The target is a DUF6894 domain-containing protein from Lichenibacterium, possibly one domain of it: MPRYFFHRTDGDFDPDREGTELPNLNAARLEAIRYAAETVKDSPDQIWSSTPFRIEVSDDTGMLLSTVIILEIEAPAARGLRGSQVPDFAGR

The starting design is an 89-residue minibinder: SNPLFSITIVGKIDDGNGTLIFIADVNQETPPPELVDLDGEIDGDIVTLYLTFRDADGNEEEYDVPFPKSASVDEISDLLNDAVDDFLQ

Predicted structure:
């Protein structure tokens, strides 16, 4: 099976030196997407400080094949909900 | 439309607190041309993604891609690839 390498960038570059044997490029793209999704689930605070987060998939010749990017966007209104024009105690 | 350079949104996750997370799969097997930056902002119900492309000469160009927050990943991907196609024009 071909060997694919999954390099991570989240402020610092973390190359994959081991690689993973997978049947084809589609399998490697799905693995990178799954890794990105698990990263979002497991490390929310760390990831959001280093946006965008990237996973670069290469083959054993070093050719770049795909890049998976995680982009987090916060709405300003969400952060200001408690400071809105209508205070929480207005109806109290 | 370009088999060597395309952008697909494979995940759009709303965390329930007004934060959106996009997972993008960028096919750029033979850079240049390449996507060198992806950023975005939310203003009310409108999301705008900012794409920065670089050509073979090192020239960079930024595209603004606005869409409603409710847009599907397929709709967003089509809009992003329209920008790719325009850049490659």
């Amino acid at each position: 099976m071909p060997r694919y390498f999954f390099h991570r960038t989240d402020g610092d570059f973390d190359p994959d030196r081991e690689g993973t044997e997978l049947p084809n490029l589609n399998a490697a793209r799905l693995e990178a997407i799954r890794y990105a999704a698990e990263t979002v689930k497991d490390s929310p605070d760390q990831i959001w400080s280093s946006t965008p987060f990237r996973i670069e998939v290469s083959d054993d010749t070093g050719m770049l094949l795909s890049t998976v990017i995680i982009l987090e966007i916060e709405a300003p209104a969400a952060r200001g909900l408690r400071g809105s024009q209508v205070p929480d105690f207005a109806g109290r | 439309s370009n088999p060597l350079f395309s952008i697909t949104i494979v995940g759009k996750i709303d965390d329930g607190n007004g934060t959106l997370i996009f997972i993008a799969d960028v096919n750029q097997e033979t850079p240049p041309p390449e996507l060198v930056d992806l950023d975005g902002e939310i203003d009310g119900d409108i999301v705008t993604l900012y794409l920065t492309f670089r050509d073979a000469d090192g020239n960079e160009e930024e595209y603004d891609v606005p869409f409603p927050k409710s847009a599907s990943v397929d709709e967003i991907s089509d809009l992003l690839n329209d920008a790719v196609d325009d850049f490659l024009q």

The site combines a target strand, running from Leu65 to Glu74, with a helical face bearing Arg29, Ile33, Ala36, Ala37 and Val40. The binder's second strand pairs with the target strand through backbone hydrogen bonds, while its Val10 and Ile23 rest against the helix. All structures and binding outcomes here are computational predictions, not measurements. Each variant is compared with the parent, the best design so far.

What happens when F22Y and I23V, on the pairing strand, join L38M on the third strand? Together they are expected to hurt. Tyr22 keeps phenylalanine's contacts, but the shorter Val23 no longer reaches the target's Ala36 and Ala37. Met38 touches the target's Leu71 while giving up Ile69. Thinner hydrophobic packing may be the cause, though no single mutation can be blamed.

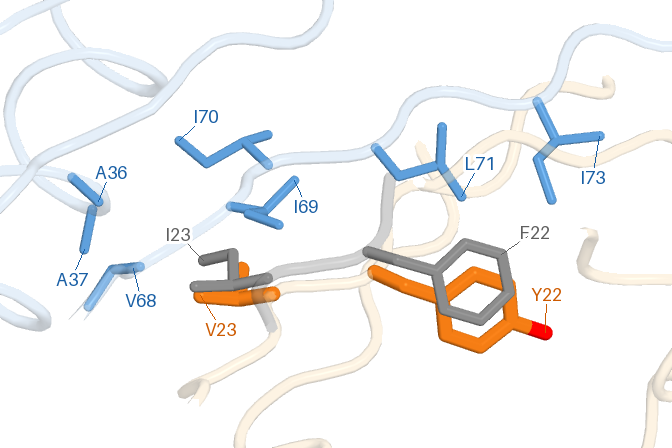
F22Y and I23V near the target's Ala36, Ala37, Leu71 and Ile73, with old side chains gray, new ones orange and target residues blue. Each close-up shows one of several predicted models, with close polar atoms joined by dashes; the text counts only contacts that most of the models share.

How about V26S on the pairing strand with V47Y on the fourth? This variant is expected to hurt badly. In the parent, Val26 bonds through its backbone to the target's Thr67, and Val47 only grazes the target's Ile73. The variant cannot be placed on the target with confidence, so there are no new contacts to explain the loss.

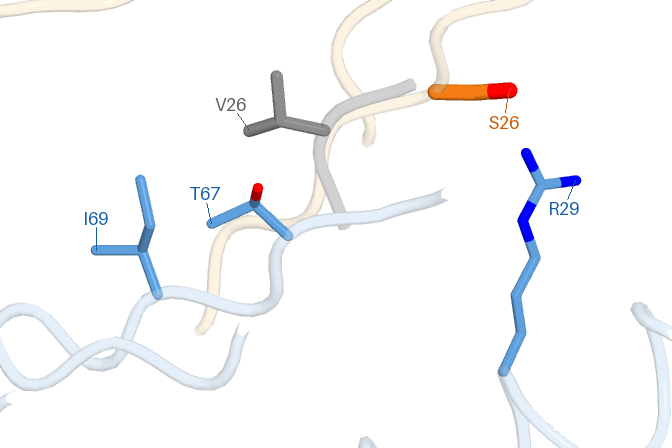
V26S, with the variant laid onto the parent's pose, near the target's Arg29, Thr67 and Ile69.

And N27L with Q28H, at the end of the pairing strand? The pair is expected to help and is carried forward. Asn27 hydrogen-bonds to the target's Arg29, whereas leucine packs against it, plausibly using the nonpolar stem of the arginine. Where Gln28 hardly meets the target, His28 lies against its Leu64 and Ser66 and hydrogen-bonds to Leu65 and Thr67. This variant alone cannot tell us which mutation matters.

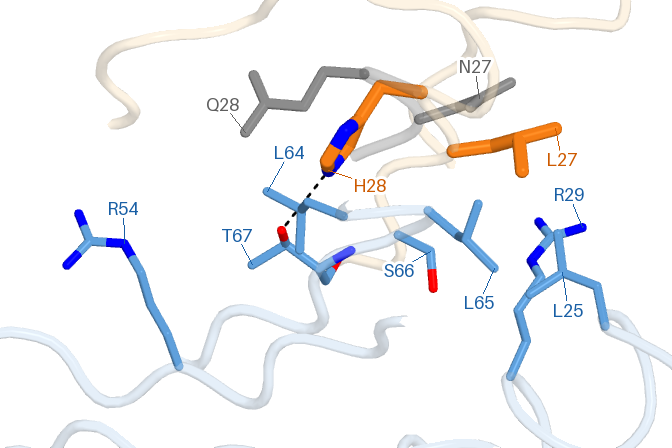
N27L and Q28H beside the target's Arg29, Leu64, Leu65, Ser66 and Thr67.

What do L20I, F22Y and L38N do together? They are expected to hurt, and the parent stays. Positions 20 and 22 keep their backbone bonds, and Tyr22 adds packing on the target's Leu71. Asn38 also touches Leu71, but it puts a polar amide against a greasy side chain, and the binder's Ile23 slips off the target's Val40. Either change could contribute.

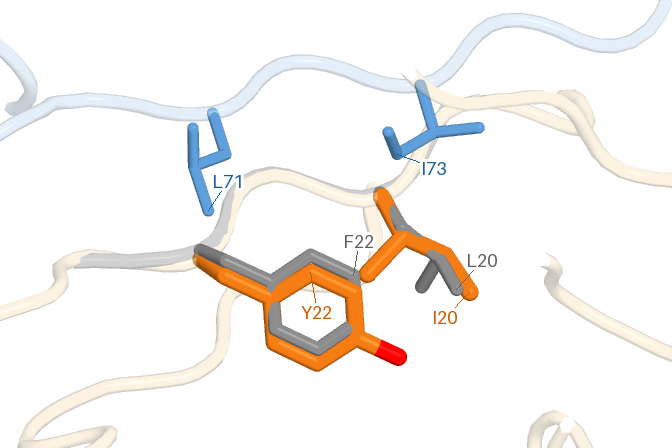
L20I and F22Y with the target's Leu71 and Ile73.

Suppose the pairing strand takes L20A, V26I and L27S? The combination is expected to hurt a great deal. The backbone bonds at 20 and 26 survive, and Ile26 gains packing on the target's Ile69. Ser27, however, loses leucine's hold on the target's Arg29, and the binder's Ile42 leaves the target's Ala75. Shrinking two leucines may remove too much nonpolar surface, although their effects are not separated.

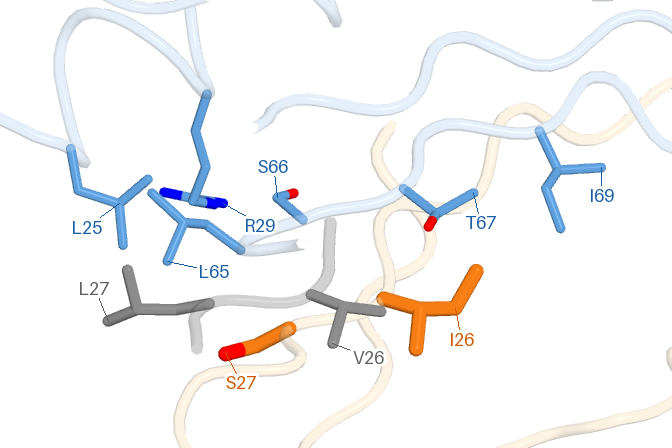
V26I and L27S near the target's Arg29, Thr67 and Ile69.

What does L27F do on its own? It is expected to hurt. Phenylalanine packs on the target's Arg29 as leucine does, but the binder's Ile23 loses the target's Val40, and its Asp25 trades packing on the target's Ile33 for a hydrogen bond to Ser66. The rigid ring may nudge the strand away from its best fit against the helix.

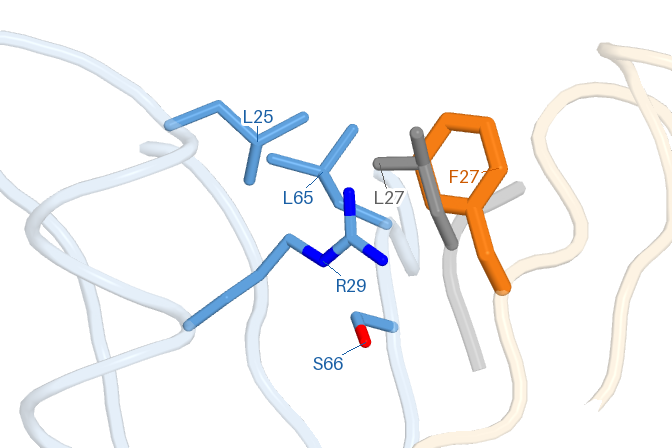
L27F with the target's Leu25, Arg29, Leu65 and Ser66.

Does E41D, on the third strand, matter? It is expected to make little difference and is not kept. Both acids merely brush the target's Ile73, so shortening the side chain preserves the charge and leaves the interface much as it was.

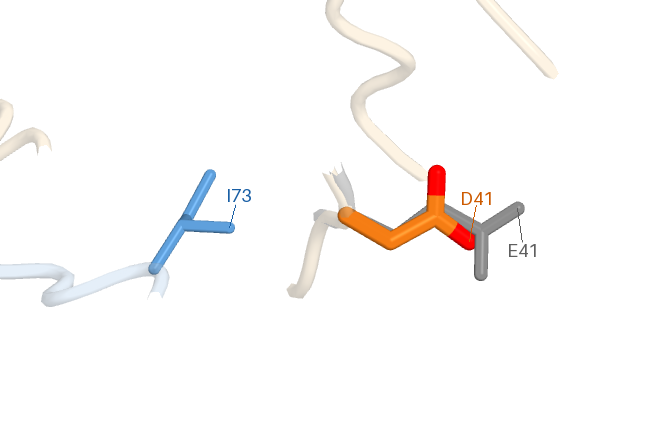
E41D beside the target's Ile73.

What if A24T accompanies L27Y? Expect the pair to hurt. Thr24 keeps alanine's backbone bond to the target's Ile69, and Tyr27 reaches the target's Leu25 as well as Arg29. The added contact does not explain the loss. Since phenylalanine also falls short, position 27 may be poorly suited to aromatic rings, though threonine could share the blame.

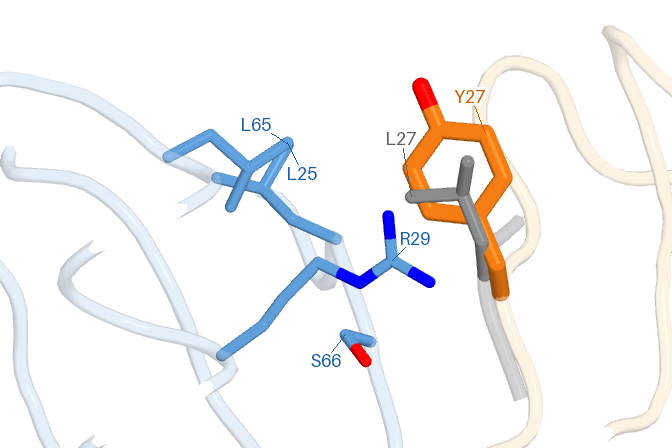
L27Y near the target's Leu25, Arg29, Leu65 and Ser66.

What happens when H28Q restores the original glutamine? Predicted binding is about unchanged, and His28 stays. Glutamine keeps the backbone bond to the target's Leu65 but loses the packing on Leu64 and Ser66 and the bond to Thr67. Those contacts apparently add little, which points to N27L as the main source of the earlier gain.

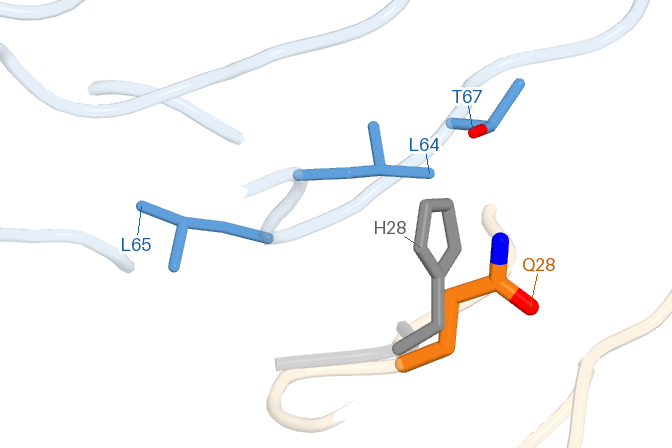
H28Q, with the parent laid onto the new pose, beside the target's Leu64, Leu65 and Thr67.

How do A24I, E29Q and D39V fare as a group? They are expected to help, and this variant becomes the parent. Ile24 retains the backbone bond to the target's Ile69 and adds packing on Leu71. In the loop after the pairing strand, Gln29 settles against the target's Leu25, which glutamate only skims. Val39, on the third strand, makes no lasting contact, where aspartate grazes the target's Leu71. More packing and less charge near leucines could explain the gain, but the credit belongs to the group.

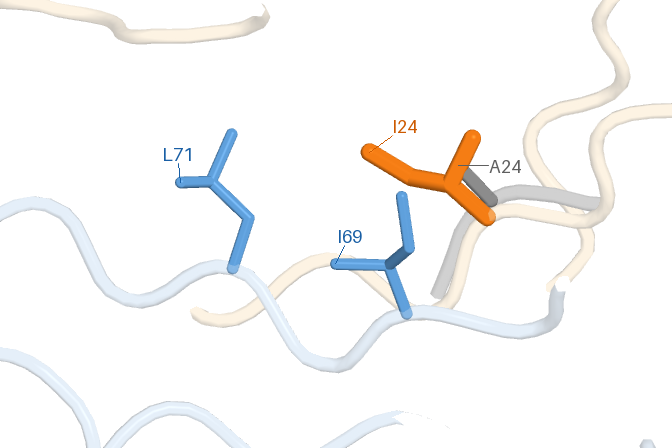
A24I with the target's Ile69 and Leu71.

What follows from V10I, L20D and L49M, each on a different strand? They are expected to hurt severely. Ile10 still packs on the target's Ile33, Asp20 keeps the backbone bond to its Ile73, and Met49 gains packing on its Leu71. Yet the binder's Ile23 loses the target's Ala36, Ala37 and Val40. Aspartate is charged and a poor strand former, so it is a reasonable but unproven suspect.

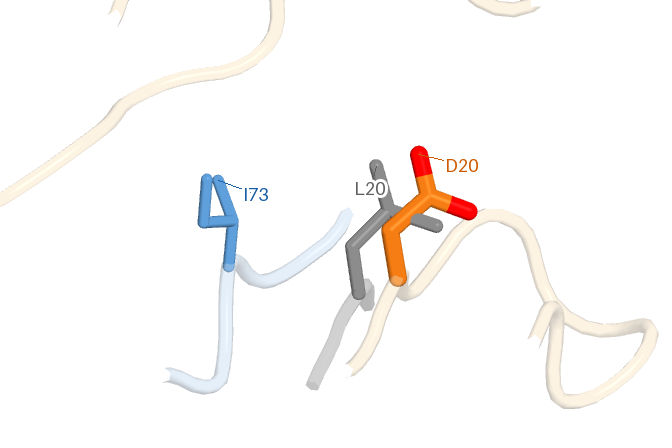
L20D beside the target's Ile73.

Does adding a side chain to the first strand with G11E change anything? It is expected neither to help nor to hurt, so glycine remains. Gly11 has no consistent contact, and glutamate only just reaches the target's Ala37, suggesting that this position lies at the margin of the site.

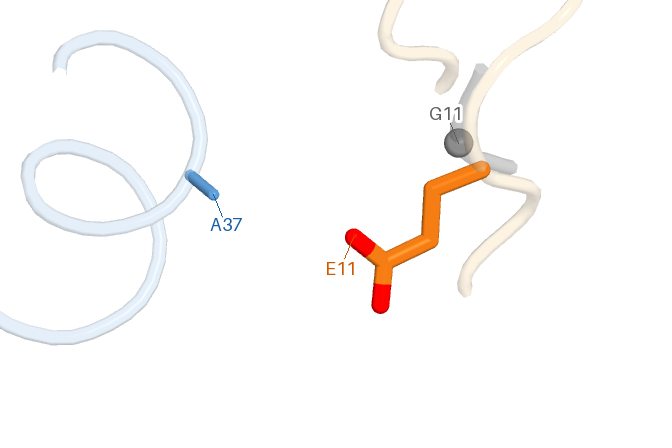
G11E near the target's Ala37.

What about D25Q, within the pairing strand? This mutation is expected to hurt. By now the binder's Asp25 forms a salt bridge with the target's Arg29 and packs on Ile33 and Val68. Glutamine keeps that packing and hydrogen-bonds to the target's Ser66 and Arg29 backbone, but it cannot supply the charge pair. The binder also loses packing on the target's Ala36 and Leu25. Neutral hydrogen bonds appear to be a poor substitute for the salt bridge.

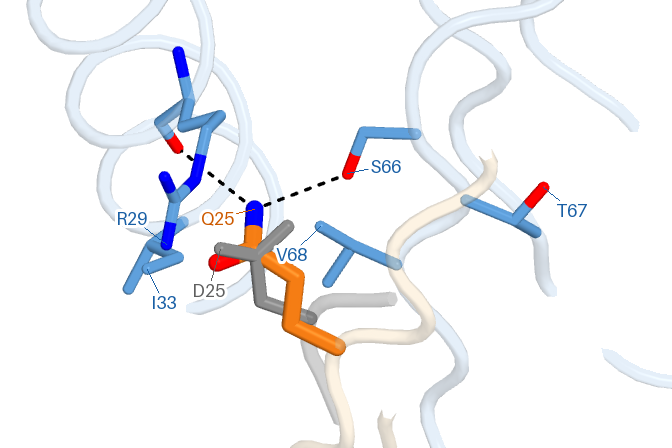
D25Q among the target's Arg29, Ile33, Ser66, Thr67 and Val68.

How does V26S behave alone? It is expected to hurt greatly. Serine keeps the backbone bond to the target's Thr67, so the contacts at this position do not account for the drop. Valine favors strand structure and may steady the pairing or the binder's own fold, which would also fit the earlier result with Ser26.

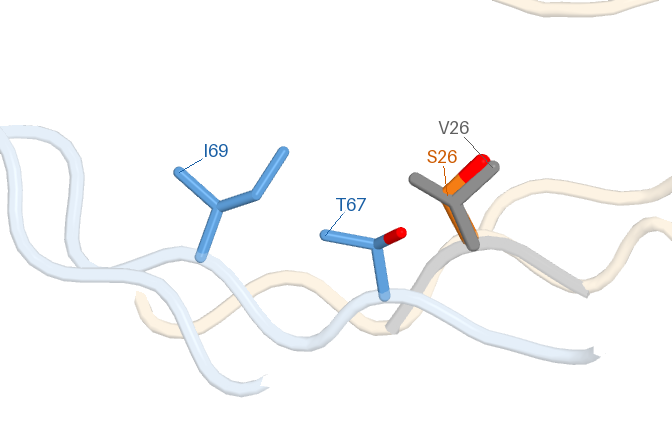
V26S with the target's Thr67 and Ile69.

What does Q29Y bring to the binder's loop? It is expected to hurt, so the parent is retained. Tyrosine packs on the target's Leu25, as glutamine does, and also reaches Leu65. The contacts give no clear reason for the loss, though a bulky ring with a hydroxyl may fit awkwardly there.

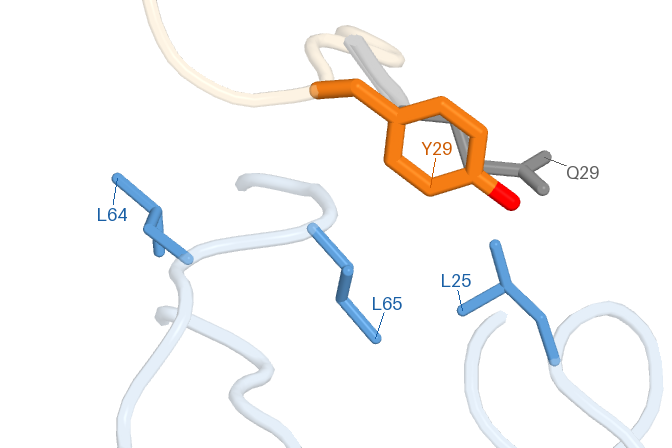
Q29Y near the target's Leu25, Leu64 and Leu65.

And Q29L at the same position? Leucine is expected to help and enters the parent. It extends glutamine's contact with the target's Leu25 to include Leu65, while the binder's Ile21 shifts from the target's Trp48 to Val40. Tyrosine touches the same leucines, so the advantage probably lies in a smaller, wholly nonpolar side chain that fits them better.

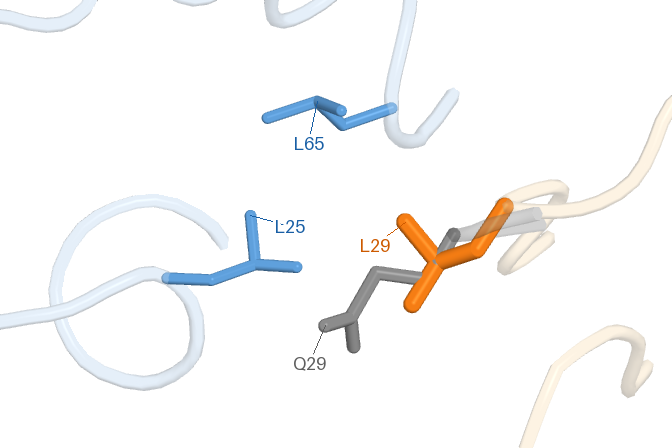
Q29L with the target's Leu25 and Leu65.

Does N17A, in the loop before the pairing strand, have an effect? No real change is expected, and it is not adopted. Asn17 makes only glancing contact with the target's Ala78 and Arg82, so little seems to be lost when alanine falls out of reach.

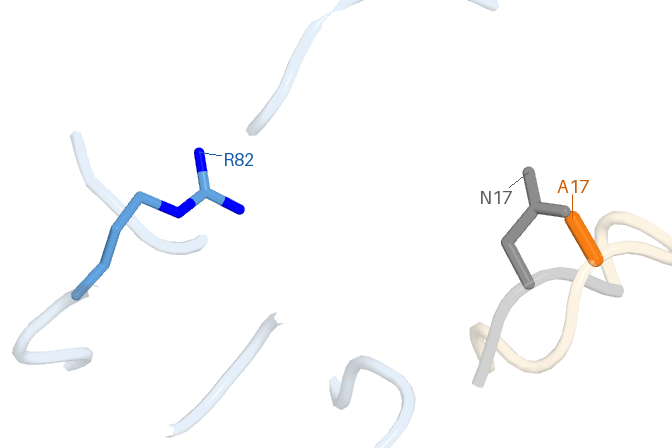
N17A near the target's Arg82.

The best design overall carries A24I, N27L, Q28H, E29L and D39V. It is predicted to bind far better than the starting design, through a confidently modelled interface.

Its sequence is: SNPLFSITIVGKIDDGNGTLIFIIDVLHLTPPPELVDLVGEIDGDIVTLYLTFRDADGNEEEYDVPFPKSASVDEISDLLNDAVDDFLQ

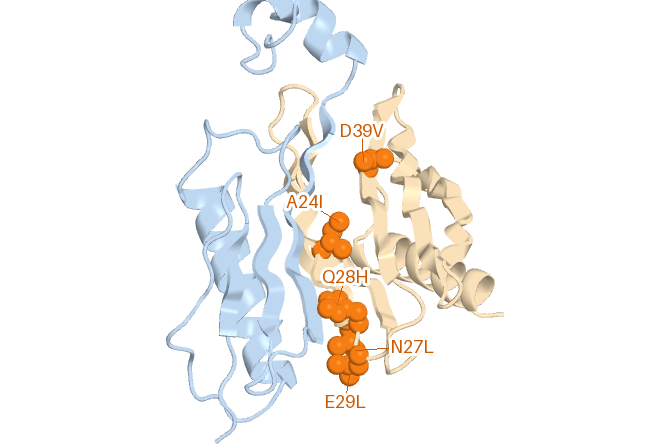
The final complex, with the target pale blue, the binder pale orange and side chains that differ from the start shown as orange spheres.

So what does this target want? The predictions favor a binder strand whose backbone pairs with the target from Leu65 to Ala75, using binder positions 18, 20, 22, 24, 26 and 28. Nonpolar side chains surround that pairing. The binder's Val10, Ile21 and Ile23 cover the target's helix, while its Phe22, Ile24 and Ile42 cover the target's Leu71 and Ile73, although their separate contributions are untested.

The clearest predicted preferences are valine at binder position 26, aspartate at 25 to pair with the target's Arg29, leucine at 27 to pack on that arginine, and leucine at 29 against the target's Leu25 and Leu65. Positions 11, 17, 28 and 41 tolerate the substitutions tried. The predictions argue against serine at 26, losing the charge at 25, and aromatic rings at 27 or 29. More tentatively, they favor keeping Leu20 and Leu38 and preserving the reach of Ile23 to the target's helix.